Side-chain substitutions in a minibinder against a HEPN domain

The target was a HEPN domain-containing protein from Alphaproteobacteria.

Target sequence: MAEAYNQSALRHYFDSEKLADLGRFDNAGHLIGFAAECALKHAFAIMEPVNSPRVHLPDLANALLKHVKSRNSQETALRNLLAQTKGGFFDDWRVAARYEIDGLVDQATYRKWRGLAQRAIGAAGLRP

Starting binder sequence: NEELSEEEEAVEEVYQSILGYAELLKRGDPGISLEELREEMEEFAEDWTSEEEKEAFEKAWKEVQ

Structure prediction before any mutation:
């Protein structure tokens, strides 16, 4: 399970970059949220191997904040990422967006989400 | 392979996290200046403040230049 989340996070991240290079920001934006979500689930599985929340972003970030303690440097970094992100961690991202019209995600929104995903992947200790 | 103590493992994880983040930054913005890259890395790592954690930061920085 933890191995699958690490592979999935990186796959979604790099596929999202390919789509963004083509200007396909709706699907790039959708995949970048899944990349961040998988990175967070990977990090959580290491810290709490029994259960992970079965929700999507943005609710996943809030659920993880309830479980993550500041017991070590990695938990502190993850907690600060999730608690201190202005505008919320992927608060404007929705899994249901896959059913919506084209053009809702622009480059600026994608780049914001990619930055958050990069921080989540780093906080999860994943290497590209 | 050496066996690492809990403290050595925690510092290694800090190093790996910083390096992984910096590698993604460079990949996603190949034109990023060294000044911008270091600023982003410092912000990401700001809560890792022990001397060992700062050494891990500088090790990652040396490797991404």
């Amino acid at each position: 399970m933890a191995e699958a989340y690490n592979q999935s996070a990186l796959r979604h991240y790099f596929d999202s970059e390919k789509l963004a290079d083509l200007g396909r920001f709706d699907n790039a934006g959708h995949l970048i949220g899944f990349a961040a979500e998988c990175a967070l689930k990977h990090a959580f599985a290491i810290m709490e191997p029994v259960n992970s929340p079965r929700v999507h972003l943005p609710d996943l970030a809030n659920a993880l904040l309830k479980h993550v303690k500041s017991r070590n440097s990695q938990e502190t970094a993850l907690r600060n990422l999730l608690a201190q992100t202005k505008g919320g961690f992927f608060d404007d991202w929705r899994v249901a967006a896959r059913y919506e019209i084209d053009g809702l995600v622009d480059q600026a929104t994608y780049r914001k989400w990619r930055g958050l995903a990069q921080r989540a992947i780093g906080a999860a200790g994943l290497r590209p | 392979n050496e066996e690492l103590s809990e403290e050595e493992e925690a510092v290694e994880e800090v190093y790996q996290s910083i390096l992984g983040y910096a590698e993604l930054l460079k990949r996603g913005d190949p034109g990023i200046s060294l000044e911008e890259l270091r600023e982003e890395m410092e912000e990401f790592a700001e809560d890792w403040t022990s001397e060992e954690e700062k050494e891990a930061f500088e090790k990652a920085w040396k490797e991404v230049q």

All structures and binding effects described here were computed, and none was measured.

The first design made p.Leu25Gly and p.Glu43Gln in the starting binder, which served as the reference, the best design so far. Leu25 had only grazed the target's Gln118, and Glu43 its Arg119. The design was predicted to fall far behind the reference. No reliable bound structure emerged. Such faint contacts hardly explain this, though glycine may have destabilized the first helix.

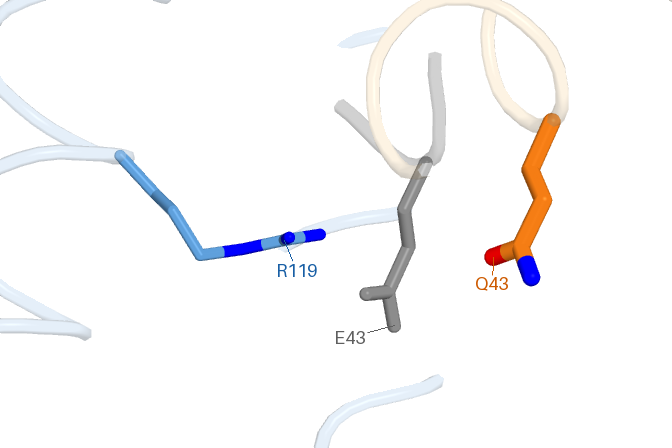
p.Glu43Gln near target Arg119, overlaid on the earlier pose, with the old side chain gray, the new one orange and target residues blue. Each close-up shows one of several predicted models, with close polar atoms joined by dashes; the description keeps to bonds found in a majority of the models.

The next design combined p.Glu23Leu and p.Glu43Asp. Glu23, in the first helix, had formed a salt bridge with the target's Arg127 and rested against its Pro128; Glu43, in the second, had brushed Arg119. The binder showed a predicted gain in affinity and became the reference. Leu23 kept only the Pro128 contact, while Asp43 made a salt bridge with Arg119. Either the nonpolar leucine or the better-placed charge could have helped.

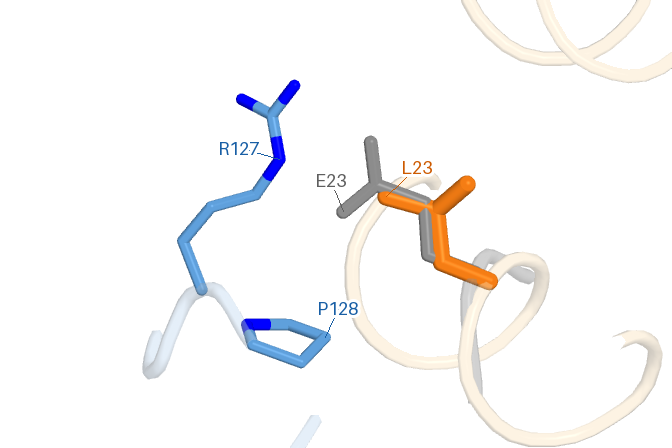
p.Glu23Leu beside target Arg127 and Pro128.

The substitution p.Trp48Met changed a loop residue that had lain against the target's Ala77. It left the modelled grip about the same, and the reference stayed. Met48 leaned on target Ser73 instead, while the binder's Asp47 picked up Ser73 and Thr76 and its Phe44 reached Ala123. These contacts may have offset the lost ring.

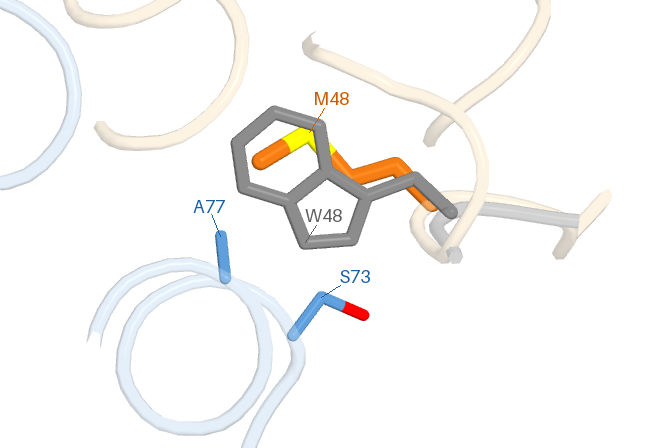
p.Trp48Met near target Ser73 and Ala77.

With p.Glu40Pro, the second helix gave up a salt bridge to the target's Arg119. The predicted effect was strongly unfavorable. The complex could not be modelled convincingly. Proline lacks both the charge and the backbone hydrogen that a helix uses, so it may have done harm in both ways.

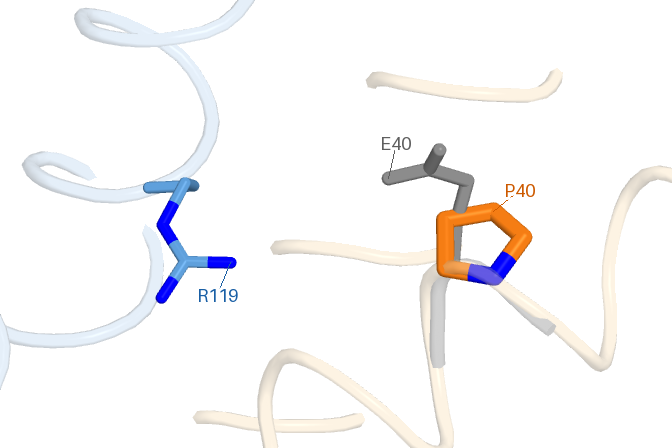
p.Glu40Pro beside target Arg119.

Next came p.Leu24Arg. Leu24 had nestled among the target's Tyr13, Phe14, Gln118, Ile121 and Pro128. If tested, this design was expected to trail the reference badly. It had no dependable placement, probably because a long, charged side chain suited this largely nonpolar pocket poorly.

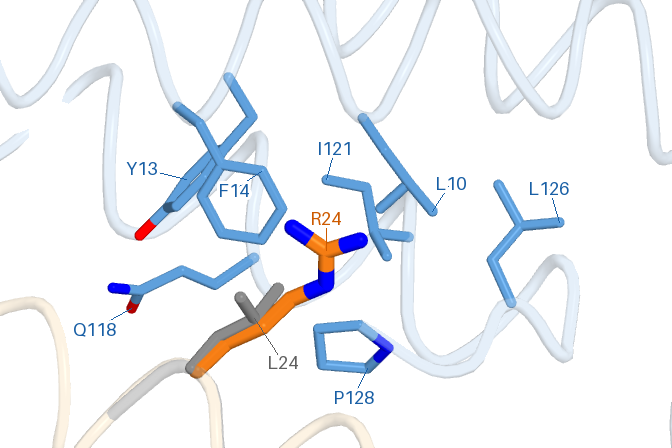
p.Leu24Arg overlaid on the earlier pose, among target Tyr13, Phe14, Gln118, Ile121 and Pro128.

Another design paired p.Leu23Val with p.Arg27Val. Leu23 had touched the target's Pro128, while Arg27 had lain along its Phe14 and formed a salt bridge with its Glu17. The binder showed a large predicted loss in affinity. Its position on the target was uncertain. Valine cannot replace arginine's charge and favors helices less than leucine, so either substitution might have been responsible.

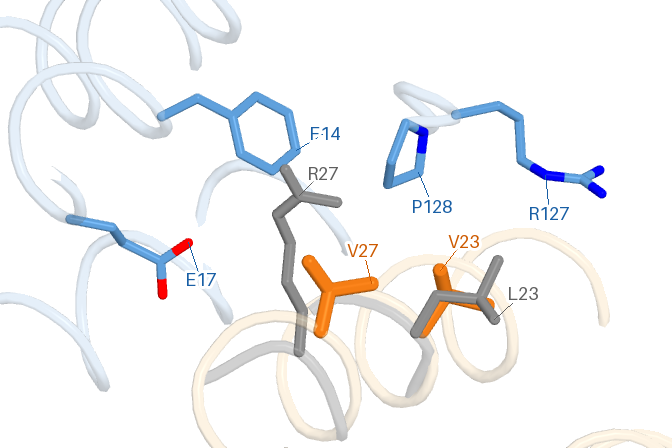
p.Arg27Val and p.Leu23Val near target Phe14, Glu17, Arg127 and Pro128.

The substitutions p.Leu19Val and p.Glu40Arg altered a residue resting on the target's Arg127 and one paired with its Arg119, respectively. Together they greatly loosened the modelled grip. No trustworthy complex resulted. Arg40 would plausibly repel Arg119, although the shorter Val19 could also have contributed.

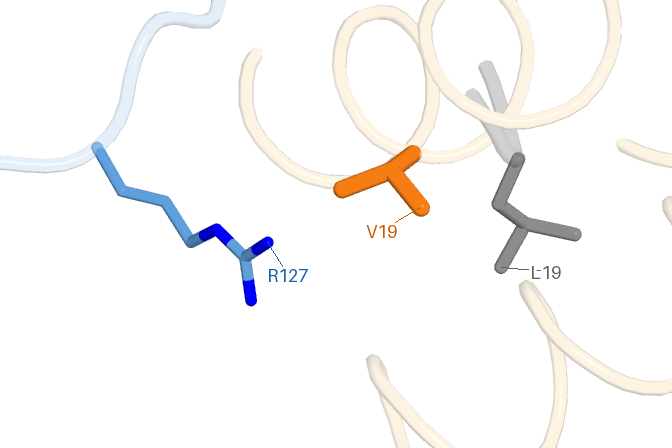
p.Leu19Val beside target Arg127.

At the end of the first helix, p.Gly28Ala replaced a glycine whose backbone had hydrogen-bonded to the target's Arg114. The predicted effect was favorable, and this design became the reference. Ala28 packed against Arg114 in place of that bond. Its methyl group probably filled a little space and may also have steadied the helix.

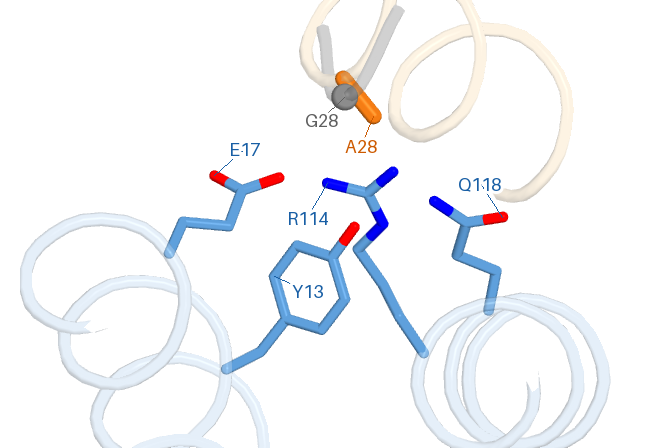
p.Gly28Ala near target Tyr13, Glu17, Arg114 and Gln118.

The following design carried p.Ser17Thr and p.Leu24Phe. Ser17 had hydrogen-bonded to the target's Gln74 and the backbone of its Gly122, and Leu24 had filled the pocket by Tyr13 and Phe14. The design was predicted to finish well behind the reference. Thr17 made only glancing contact, and Phe24 reached target Leu10 but left Pro128. The binder's Leu19 and Leu23 lost their partners while its Ala28 gained Tyr13 and Phe14, suggesting that the added bulk had shifted the helix.

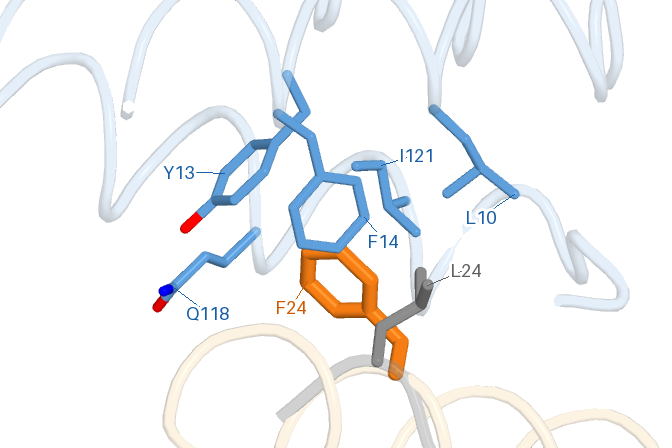
p.Leu24Phe among target Leu10, Tyr13, Phe14, Gln118 and Ile121, with the old binder overlaid on the new pose.

Then p.Leu23Phe was joined with p.Glu53Asp. Leu23 had sat against the target's Pro128, and Glu53, in the third helix, had hydrogen-bonded to its Ser73. Predicted affinity dropped sharply. Phe23 still met Pro128, but Asp53 held no lasting contact and the binder's Leu19 left Arg127. Aspartate was perhaps too short, and the ring may have disturbed its neighbor.

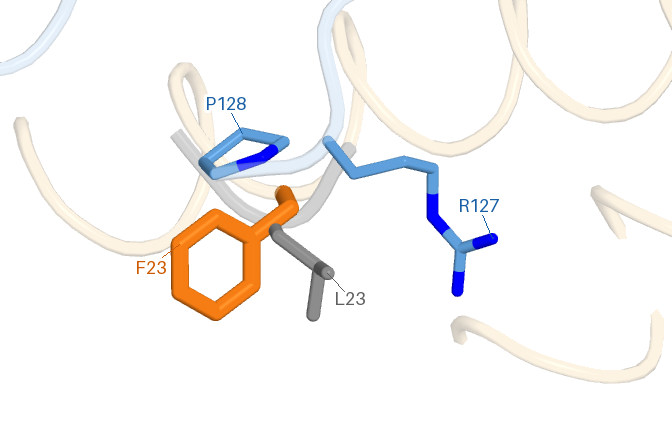
p.Leu23Phe beside target Arg127 and Pro128.

A further design brought together p.Leu25Val and p.Trp48Tyr. Leu25 had skimmed the target's Gln118; in the current reference, Trp48 lay against Ser73 and Ala77 and hydrogen-bonded to the Ser73 backbone. The pair improved the modelled grip, giving a new reference. Val25 remained marginal. Tyr48 kept the packing, extended it to target Gln74 and hydrogen-bonded there instead, while the binder's Asp47 gained Ala77. A ring with a hydroxyl seems suited to this partly polar patch, though the tyrosine was never tried alone.

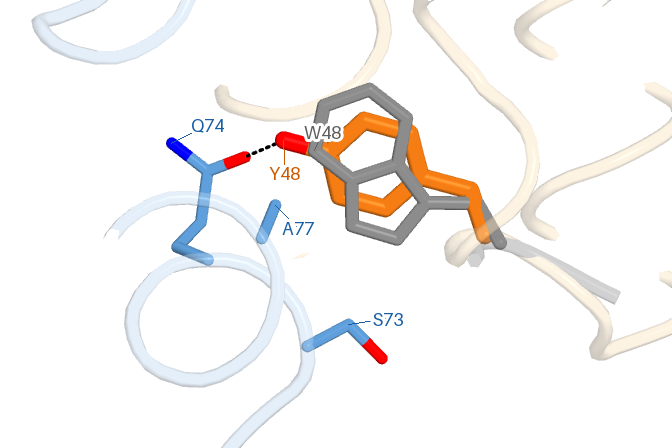
p.Trp48Tyr against target Ser73, Gln74 and Ala77.

The pair p.Leu23Glu and p.Leu24Ile changed the leucine on the target's Pro128 and the one in the adjoining pocket. The predicted effect was highly unfavorable. No credible binding mode was found. Glutamate had been accommodated at position 23 in the starting binder, which casts suspicion on isoleucine's branching near the backbone without proving it the cause.

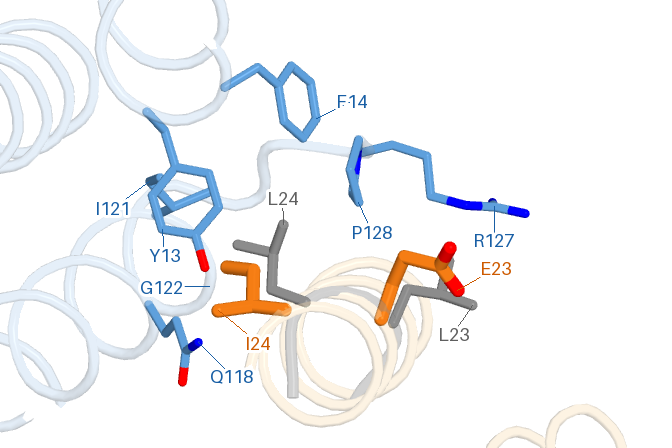
p.Leu24Ile and p.Leu23Glu overlaid on the earlier pose, near target Tyr13, Phe14, Ile121, Arg127 and Pro128.

In another design, p.Tyr21Gln removed a ring lying on the target's Gln118 and Arg119, and p.Leu24Gly removed the pocket leucine. The design was expected to come out far behind the reference. The binder could not be placed with confidence. Glycine would leave the pocket empty and glutamine offers less flat surface, so both may have mattered.

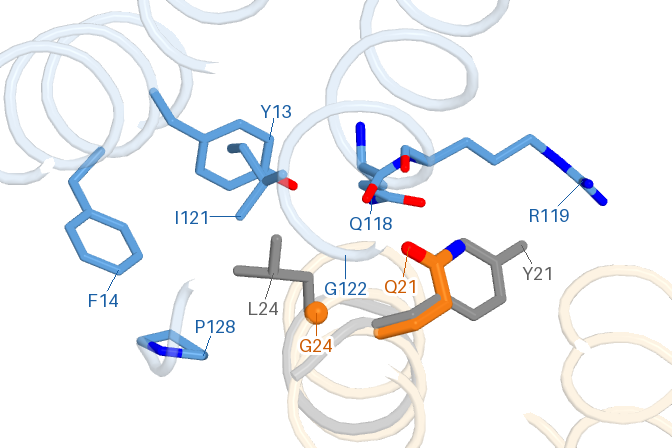
p.Leu24Gly and p.Tyr21Gln overlaid on the earlier pose, near target Tyr13, Phe14, Gln118, Arg119 and Ile121.

On its own, p.Ser17Phe replaced the serine bonded to the target's Gln74 and Gly122. The binder showed a steep predicted loss in affinity. Phe17 lay against target Ser73, Gln74 and Gly125 without those hydrogen bonds, and the binder's Asp47, Tyr48 and Glu53 all lost contacts. The ring apparently crowded a site suited to a small polar group.

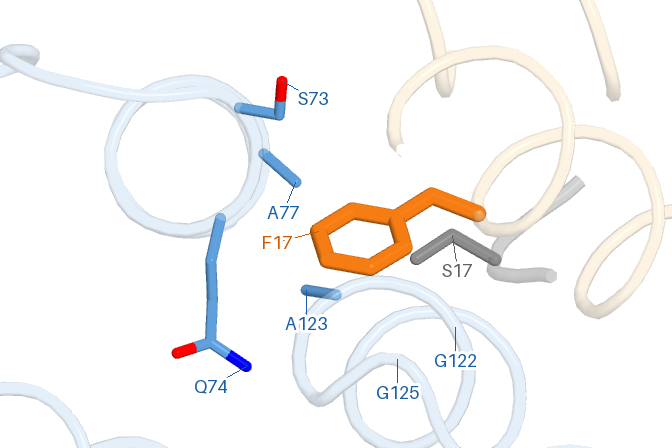
p.Ser17Phe among target Ser73, Gln74, Ala77, Gly122 and Gly125.

Earlier in the first helix, p.Val14Pro and p.Gln16Met changed a residue touching the target's Gln74 and one hydrogen-bonded to its Arg127. They weakened the modelled grip severely. No reliable arrangement was obtained. Proline could have distorted the helix, and methionine is a poor hydrogen-bond partner.

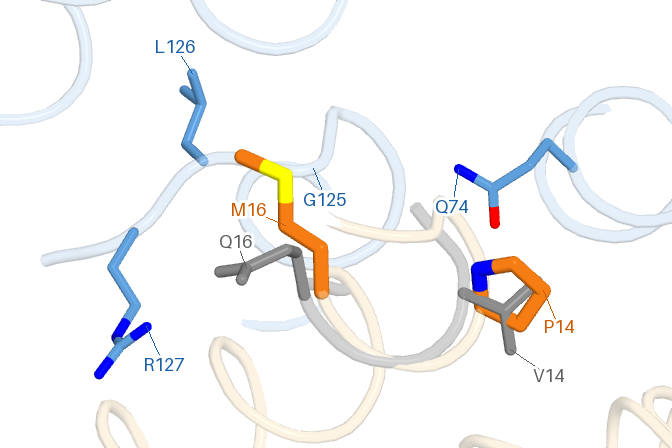
p.Gln16Met and p.Val14Pro overlaid on the earlier pose, near target Gln74 and Arg127.

The next design combined p.Gln16Met with p.Leu23Val, at residues that had engaged the target's Arg127 and Pro128, respectively. The prediction was again strongly unfavorable. The bound structure was unresolved. Losing a hydrogen bond and shortening a nonpolar contact may have loosened this edge of the interface, but neither substitution was ever isolated.

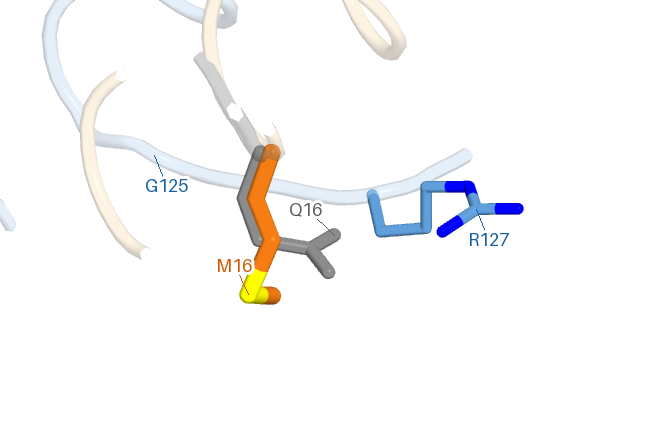
p.Gln16Met overlaid on the earlier pose, near target Gly125 and Arg127.

The substitutions p.Tyr21Phe and p.Phe44Asn altered rings flanking the target's Arg119; Tyr21 had also touched its Gln118, and Phe44 its Gly122. The design was predicted to come out behind the reference. Phe21 kept its contacts, but Asn44 scarcely reached Arg119. The binder's Glu40 and Asp43 lost their salt bridges, and its Ser17 lost the bond to Gln74. Phe44 may have held Arg119 in position, although the missing tyrosine hydroxyl could also have mattered.

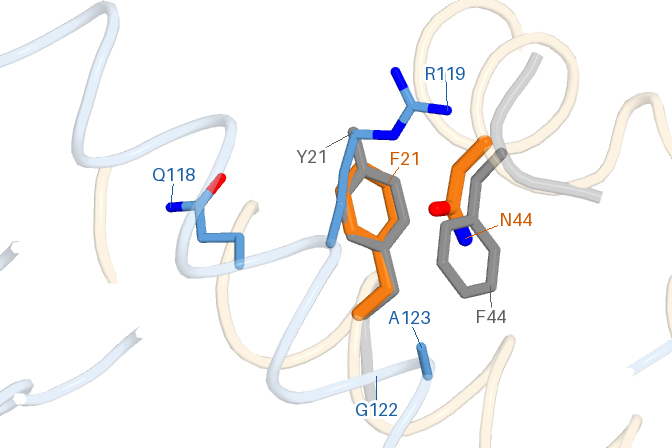
p.Tyr21Phe and p.Phe44Asn near target Gln118, Arg119, Gly122 and Ala123.

The best design overall carried p.Glu23Leu, p.Leu25Val, p.Gly28Ala, p.Glu43Asp and p.Trp48Tyr. It was predicted to bind far better than the starting binder, with a confidently modelled interface.

Final binder sequence: NEELSEEEEAVEEVYQSILGYALLVKRADPGISLEELREEMEDFAEDYTSEEEKEAFEKAWKEVQ

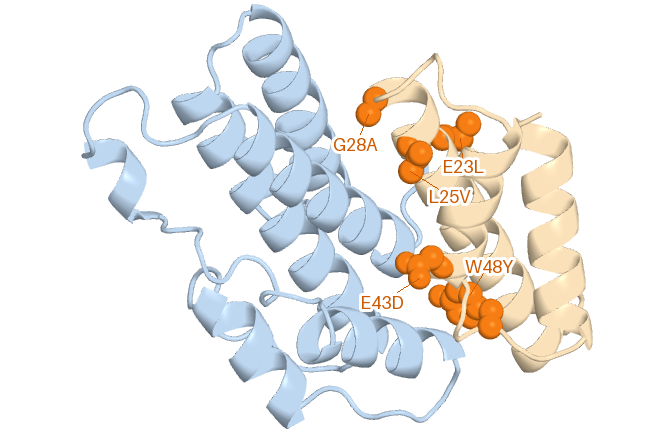
The whole final complex, with the target pale blue, the binder pale orange and side chains that differ from the start as orange spheres.

For this target, the predictions favored a binder with leucine at 24, in the pocket around target Tyr13, Phe14 and Ile121, a small polar serine at 17, and alanine at 28 against target Arg114. They favored surrounding target Arg119 with acidic residues at 40 and 43 and aromatic rings at 21 and 44. Evidence from paired substitutions also supported leucine at 23 on target Pro128, tyrosine at 48 by target Gln74, Gln16 and Leu19 on target Arg127, Arg27 opposite target Glu17, and Glu53 reaching target Ser73. The predictions argued against bulk at 17, charge or altered shape at 24, positive charge facing target Arg119, and proline or newly introduced glycine within the binder's helices.